An arginine on a loop of the target, a DUF3945 domain-containing protein from Bacteroidota, sits among acidic side chains of a 71-residue helical minibinder. All structures and binding effects described here are computed predictions, not measurements.

Target sequence: MKLKAIKFFSPEENVSKTKEAAKEAPLPTGYISNSGKLVFPATALRDLGIDPESTKFKIGTQEGKRKIKSVYLIPSTSSDQTFSFEKSGRGHVIPLAIILKKGNVNFESEKLIFKISTFDFDQTTKGFELAIEADAPKPEYTGKPRGRKPRQQAE

Starting binder: SEENLGPEEAEERARLSDLVQWLVGWELEAMMNRVKASRSAGESDAAFRRRMDRAVDVFMDRKEREYLASQ

A model of the two together, with the target as the first chain:
Amino acid sequence: MKLKAIKFFSPEENVSKTKEAAKEAPLPTGYISNSGKLVFPATALRDLGIDPESTKFKIGTQEGKRKIKSVYLIPSTSSDQTFSFEKSGRGHVIPLAIILKKGNVNFESEKLIFKISTFDFDQTTKGFELAIEADAPKPEYTGKPRGRKPRQQAE
Amino acid sequence: SEENLGPEEAEERARLSDLVQWLVGWELEAMMNRVKASRSAGESDAAFRRRMDRAVDVFMDRKEREYLASQ
């Protein structure tokens, strides 16, 4: 009998990195009101670790671009040249209409969302990028909003 | 506000409220603008804030019930 040369595979070799990347948790998401306010849902702020009562931002855009595609929020301990949250509805907003209009963001005619990611602004400061997306469909809420909480346990 | 909710129930309500506000955000802002436009010069800031908060609660509670009924 001749012995066969057999190569064995590991299970990790059968995992698609493209599909694994596609299963990442969705980014925290806000939207732009038709009056030009950045609207932040409470769960988005919680997921990002942002306390709207105490957090102030310097706000900027990409240099050299006329159309705003992303808004950058840099936390600041100074009140100088900063923006603060306002409570609105059951969420929080940052009014930005004049800046967004000058940046050709069509919040009056389109339903716009923004996806929030983090980046290192410097060695000690985490910044937030709000990437604006147009024509977002109704989100499919695929978290566990229908998870049954135990109401009462029988005694 | 309901103060006797457990932490898990409070989180589930927050997620529902965020989803619904996202779905109806333009309608909510339109309602808030109508309330703002109805403000008389004699209404104090505190009275206006209370009236707006009540209007928001009524609107959002209705929309949340409608969403849950549609599931």

That arginine, Arg90, forms salt bridges with Asp57, Asp61 and Glu64 on the binder's second helix. Along the binder's first helix, Glu11 pairs with target Arg46, Asp18 hydrogen-bonds to target Ala42 and Thr43, and Trp22 rests against target Tyr31. Each variant mutates the current lead, initially this starting binder, and is compared with it.

## Positions 22 and 32

What does W22Y+M32T, in the first helix, do?

The variant ranks higher and becomes the current lead. Binder Tyr22 keeps tryptophan's packing against target Tyr31 and Ile113, and trades a backbone hydrogen bond with target Lys111 for a hydrogen bond to target Asp135, a natural partner for a hydroxyl. Binder Thr32 loses methionine's contact with target Ser88. The tyrosine plausibly helps, but this pair cannot separate the contributions.

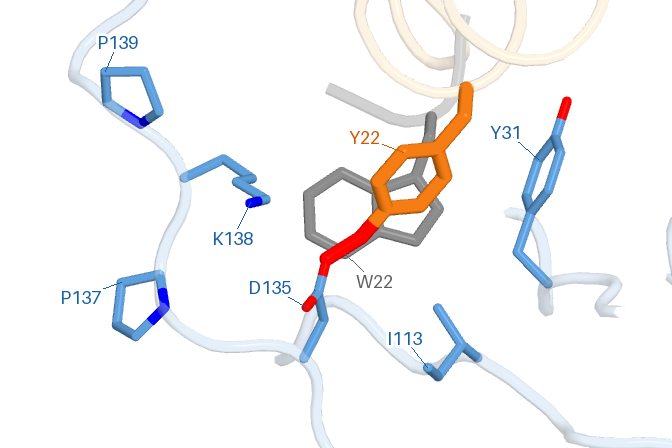
W22Y near target Tyr31, Ile113 and Asp135, with the old side chain gray, the new one orange and target residues blue. The close-ups each come from a single predicted structure, whose polar contacts are dashed; a bond that most other predictions lack is treated as absent in the text.

## Position 28

How does L28Y, a larger side chain on the first helix, fare?

Predicted binding is weaker. Binder Leu28 only grazes target Gly89, and the tyrosine variant cannot be placed reliably on the target. There may be too little room for a ring beside this loop.

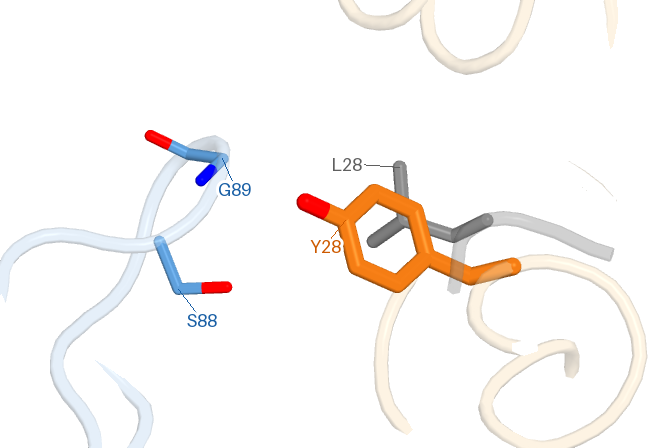
L28Y beside target Ser88 and Gly89.

## Positions 19 and 56

What follows from L19M+V56I, a conservative mutation in each helix?

Computed binding goes down, and the binding geometry becomes uncertain. Binder Leu19 has no lasting target contact, whereas binder Val56 lies against target Gly89. Isoleucine's extra carbon might crowd that loop, though neither mutation is tested alone.

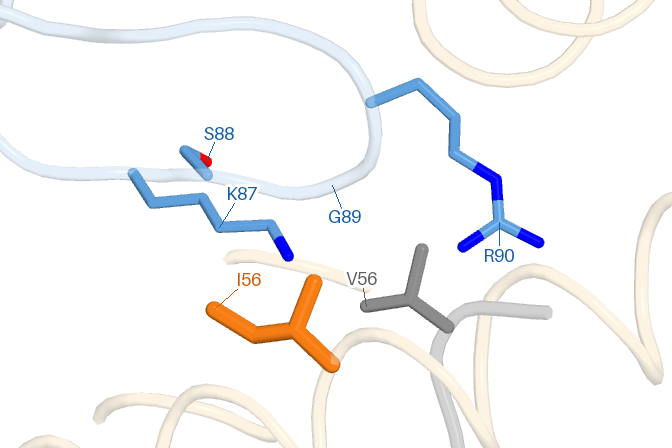
V56I beside the target stretch from Lys87 to Arg90.

## Positions 26 and 27

Where does W26H+E27M, in the first helix, rank?

It ranks far lower. In the current lead, binder Trp26 leans on target Asn34 and binder Glu27 brushes target Tyr141. The variant yields no dependable complex, so the loss of tryptophan's broad surface is only a possible cause.

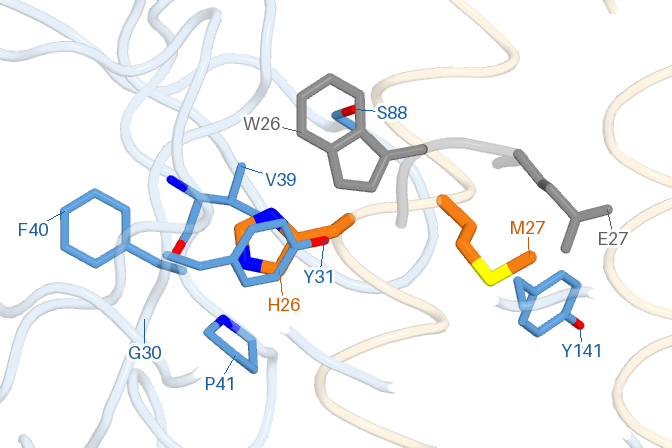
W26H+E27M overlaid on the earlier pose, with target Tyr31, Pro41 and Tyr141.

## Position 21

What is the effect of Q21E, which changes charge while keeping shape?

The predicted effect is negative. Gln21, on the binder's first helix, hydrogen-bonds to target Tyr31 and the backbone of target Arg90. The variant's placement is unresolved, but glutamate lacks the amide's hydrogen-bond donor, which may matter here.

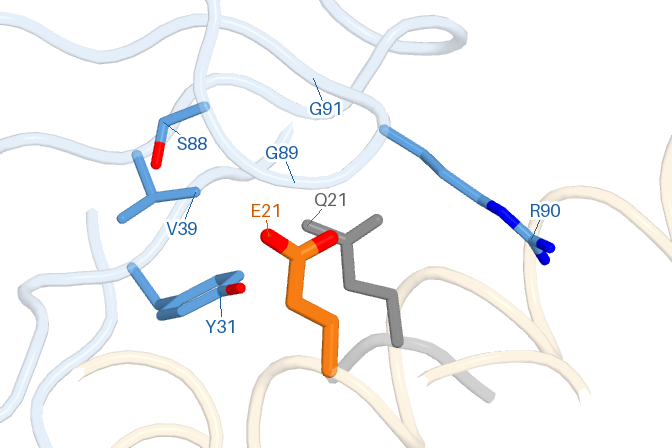
Q21E among target Tyr31, Gly89 and Arg90.

## Positions 21 and 23

How does Q21M+L23E compare?

It ranks lower, with no trustworthy arrangement on the target. Methionine cannot reproduce the hydrogen bonds of binder Gln21, which again suggests a role for the amide. Binder Leu23 only skims target Lys111 and Tyr141, but its replacement could also contribute.

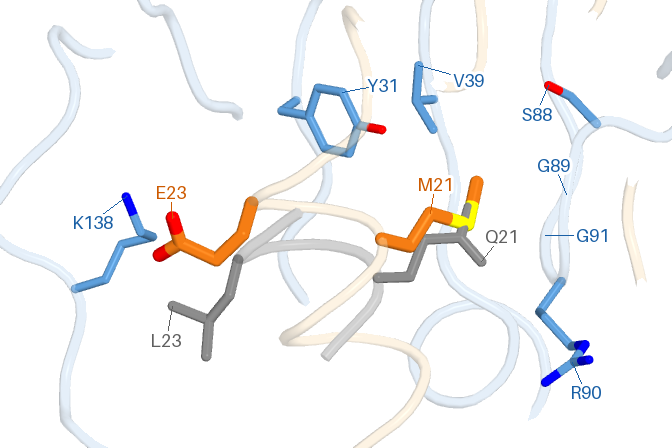
Q21M+L23E with target Tyr31, Arg90 and Lys138.

## Positions 12 and 57

What happens when E12N+D57W removes an acid from each helix?

Predicted binding is far weaker, and the binder finds no well-defined position. Binder Glu12 has no regular target partner, while binder Asp57 forms a salt bridge with target Arg90. Exchanging that charge for a bulky ring seems the likelier cause.

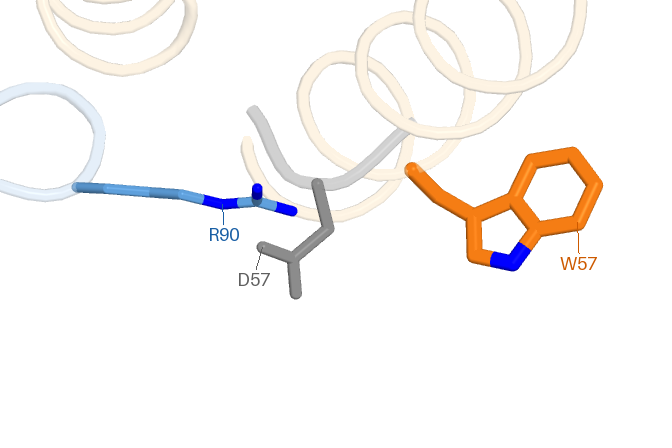
D57W overlaid on the earlier pose, beside target Arg90.

## Positions 11 and 18

How does the design respond to E11P+D18N in the first helix?

Computed binding goes down sharply, leaving no credible model of the complex. Binder Glu11 pairs with target Arg46, and binder Asp18 nestles against target Pro41 while hydrogen-bonding to target Thr43. Both charges disappear, and proline can distort a helix, so either mutation could be responsible.

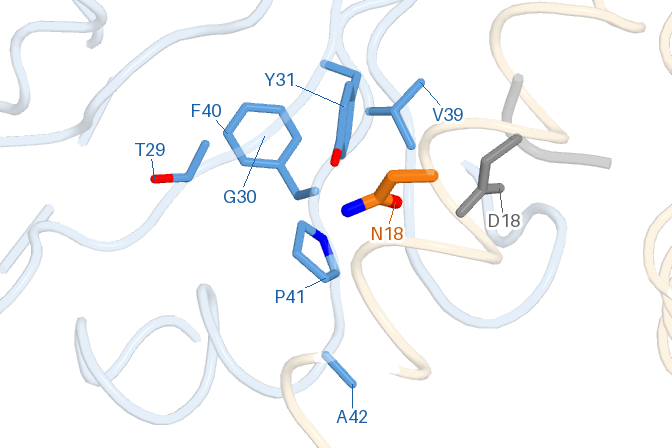
D18N near target Tyr31, Pro41 and Ala42.

## Positions 29 and 63

What comes of E29L+K63R?

The variant ranks far lower and cannot be positioned with confidence. Binder Glu29, in the first helix, hydrogen-bonds to target Ser35, which a leucine side chain cannot do. Binder Lys63, in the second, has no persistent target contact, so suspicion falls mainly on the leucine.

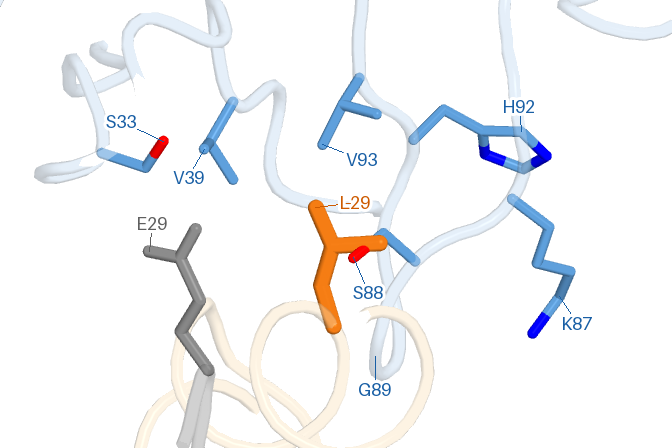
E29L overlaid on the earlier pose, near target Ser33, Val39 and Ser88.

## Positions 6 and 33

What does G6S+N33D, in a loop and the first helix respectively, do?

Predicted binding is stronger, and both mutations are carried forward. Neither position holds a steady contact with the target, before or after. The binder shifts, and its Asp18 gains a hydrogen bond to the backbone of target Ala42, but contacts at the mutated positions do not explain the result.

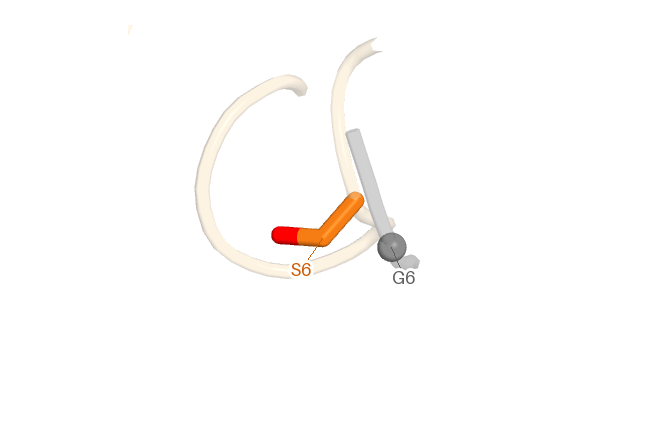
G6S, with no target residue close enough to draw.

## Positions 29 and 70

How does E29H+S70A fare?

The predicted effect is strongly negative, and the variant's contacts are uncertain. In the current lead, binder Glu29 bonds to target Ser35 and also forms a salt bridge with target Lys37, while binder Ser70, ending the second helix, has no stable partner. Together with the leucine variant, this suggests that position 29 needs its carboxylate.

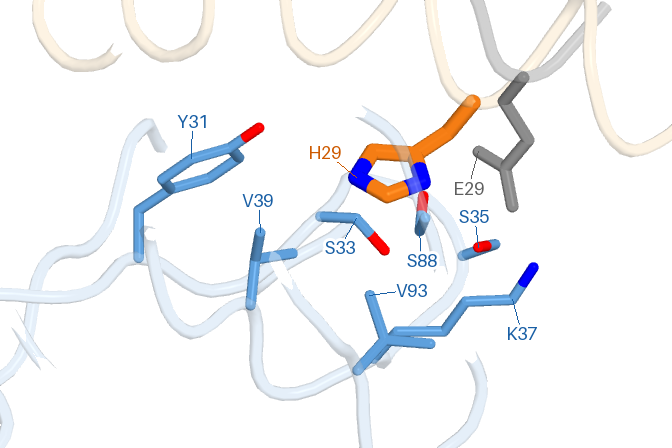
E29H near target Ser33, Ser35 and Lys37.

## Positions 18 and 28

Where does D18A+L28F rank?

It ranks far lower, with no convincing fit to the target. Binder Asp18 hydrogen-bonds to the backbone of target Ala42 and Thr43, in a helix, and to the latter's hydroxyl; alanine's side chain cannot. Binder Leu28 now rests on target Gly89, where phenylalanine, like tyrosine earlier, may be too bulky.

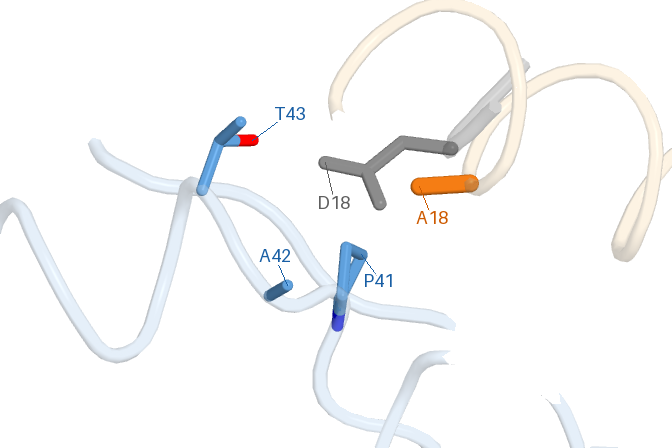
D18A overlaid on the earlier pose, beside target Pro41, Ala42 and Thr43.

## Position 32

What does T32E alone do in the first helix?

Computed binding goes up, making this variant the current lead. Binder Thr32 has no consistent target contact, but with the binder somewhat repositioned, its Glu32 packs against target Ser88 and hydrogen-bonds to both that serine and the backbone of target Gly89. Glutamate seems to combine the reach and the acceptor atoms that this stretch suits.

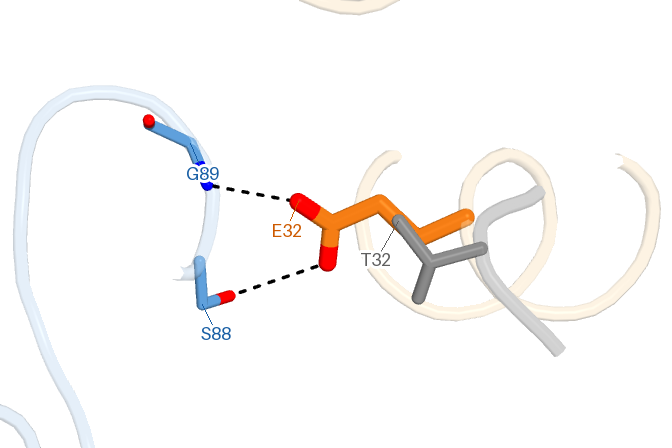
T32E beside target Ser88 and Gly89.

## Positions 32 and 49

What is the effect of E32N+R49G?

Predicted binding is weaker. The shorter binder Asn32 still hydrogen-bonds to target Ser88 but loses the packing there and the bond to target Gly89. Binder position 49 makes no lasting contact either way, though glycine could loosen the second helix. Binder Glu29 swaps its bridge to target Lys37 for a hydrogen bond to target Ser33, and binder Arg15 gains a bridge to target Asp47.

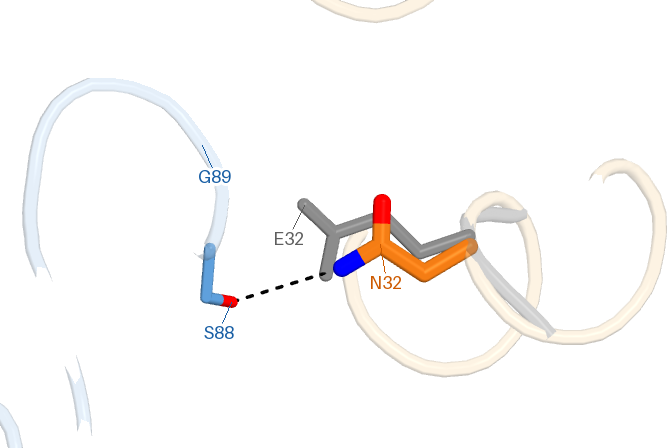
E32N beside target Ser88 and Gly89, with the old binder overlaid on the new pose.

## Positions 32 and 71

How does E32D+Q71M, which preserves the charge, compare?

It ranks lower. Like asparagine, binder Asp32 keeps only the hydrogen bond to target Ser88, suggesting that charge cannot replace length. The binder's last residue also loses a faint contact with target Tyr141. New contacts from binder Arg15 to target Thr43 and Asp47, and from binder Trp26 to target Asn34, apparently do not compensate.

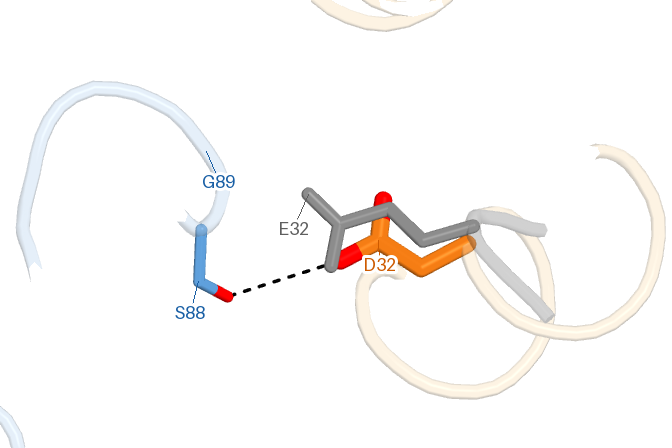
E32D next to target Ser88 and Gly89.

## Positions 22 and 49

What follows from Y22F+R49E?

The predicted effect is negative. The binder shifts, and its Phe22 stays against target Tyr31 but has no hydroxyl to offer target Asp135. That lost hydrogen bond is a reasonable explanation, although the charge reversal at binder position 49, still without a steady target contact, may act indirectly.

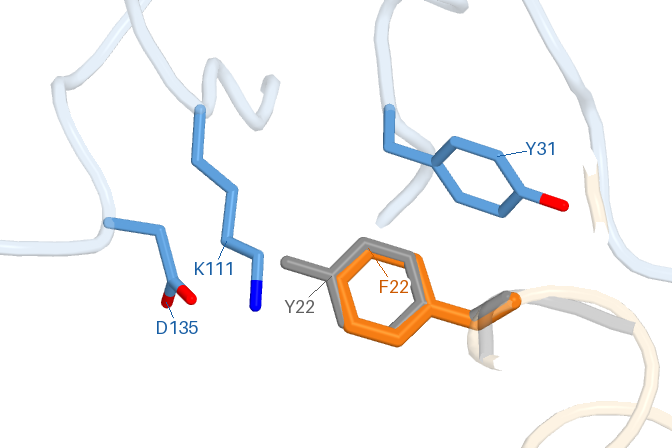
Y22F near target Tyr31, Lys111 and Asp135, with the old binder overlaid on the new pose.

## Positions 32 and 70

What happens with E32M+S70E?

Computed binding goes down steeply. Binder Met32 lies against target Ser88 but makes none of glutamate's hydrogen bonds, while binder Glu70 picks up a contact with target Lys144. Length without a polar tip appears insufficient at position 32, though the second mutation may share the blame.

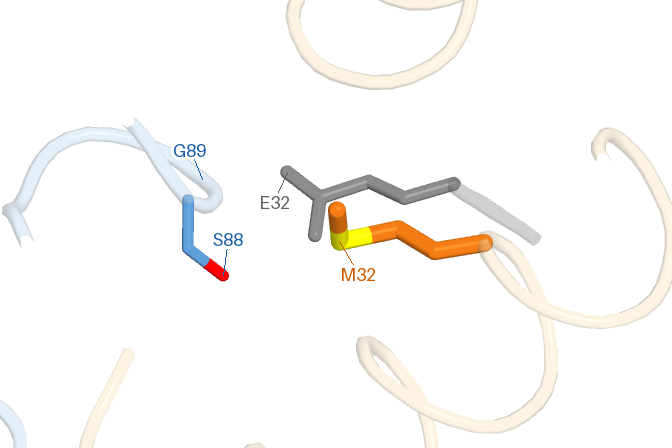
E32M alongside target Ser88 and Gly89.

## Positions 11 and 14

Where does E11Y+A14T, early in the first helix, rank?

It ranks about the same, so the current lead stays. Binder Tyr11 replaces the salt bridge to target Arg46 with packing against that arginine and target Thr43. Binder Thr14 settles against target Ala42 and Thr43, where alanine only grazed the latter, and binder Asp18 moves its packing from target Thr43 to Ala42. The added packing may offset the lost charge pair.

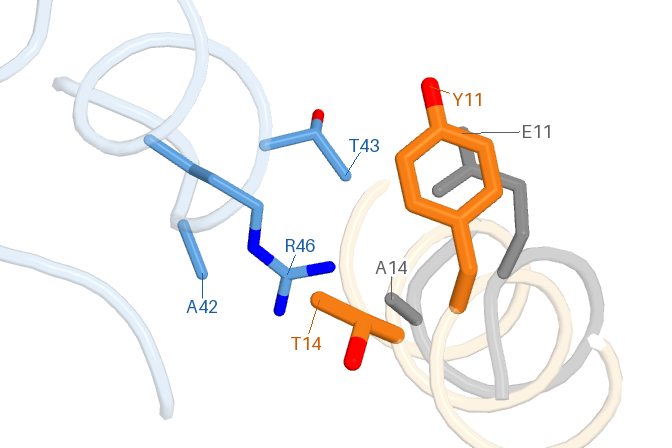
E11Y+A14T against target Ala42, Thr43 and Arg46.

## Positions 21 and 64

What does Q21E+E64N, moving a negative charge between helices, do?

Predicted binding is far weaker. Binder Glu21 keeps the bond to target Arg90's backbone but loses glutamine's contacts with target Ser88 and Gly89. Binder Asn64 hardly reaches that arginine, and its salt bridge is gone. The binder shifts, gaining some contacts elsewhere but losing those from its Asp18 to target Ala42 and its Asp53 to target Lys87. Q21E alone was unfavorable earlier, and E64N may add to the cost.

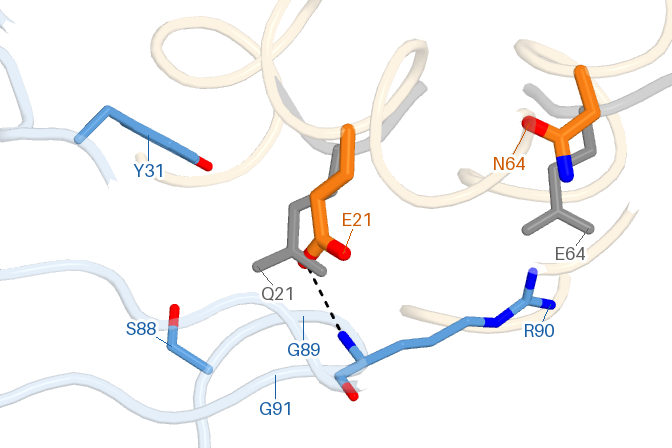
Q21E+E64N around target Tyr31, Ser88, Gly89 and Arg90.

## What the target wants

The best design carries G6S+W22Y+M32E+N33D, with position 32 reached by way of threonine. It ranks far higher than the start, and its interface is predicted with confidence.

Final binder: SEENLSPEEAEERARLSDLVQYLVGWELEAMEDRVKASRSAGESDAAFRRRMDRAVDVFMDRKEREYLASQ

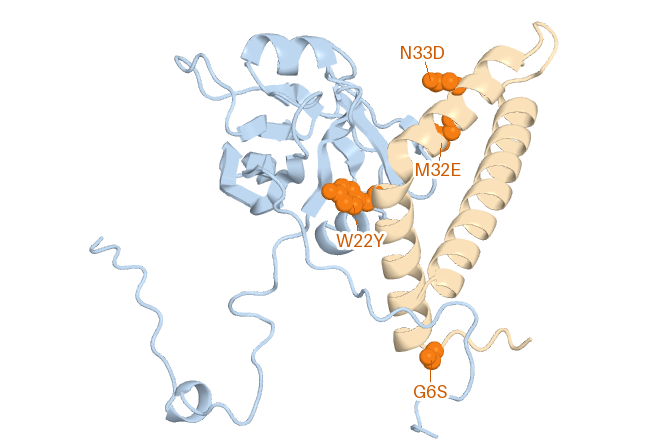
The final complex, with the target pale blue, the binder pale orange and side chains that differ from the start as orange spheres.

The predictions favor acids facing the target's basic residues: binder Asp57, Asp61 and Glu64 around target Arg90, binder Asp53 at target Lys87, and binder Glu29 at target Lys37 and Ser35. Binder Glu11 looks more negotiable, since tyrosine there, together with threonine at 14, does about as well.

They also favor precise hydrogen bonds from the binder's first helix: aspartate at 18 for target Ala42 and Thr43, glutamine at 21 for the backbone of target Ser88 and Arg90, tyrosine at 22 for target Asp135 with its ring on target Tyr31, and glutamate at 32 for target Ser88 and Gly89. Binder Leu28 and Val56 cover that glycine, and binder Met60 lies along target Arg90.

Although many mutations come in pairs, the predictions argue against adding bulk beside target Gly89, neutralizing the binder's acids at 18, 29, 57 or 64, replacing its Gln21 or its Trp26 and Glu27 together, and making position 32 shorter or nonpolar.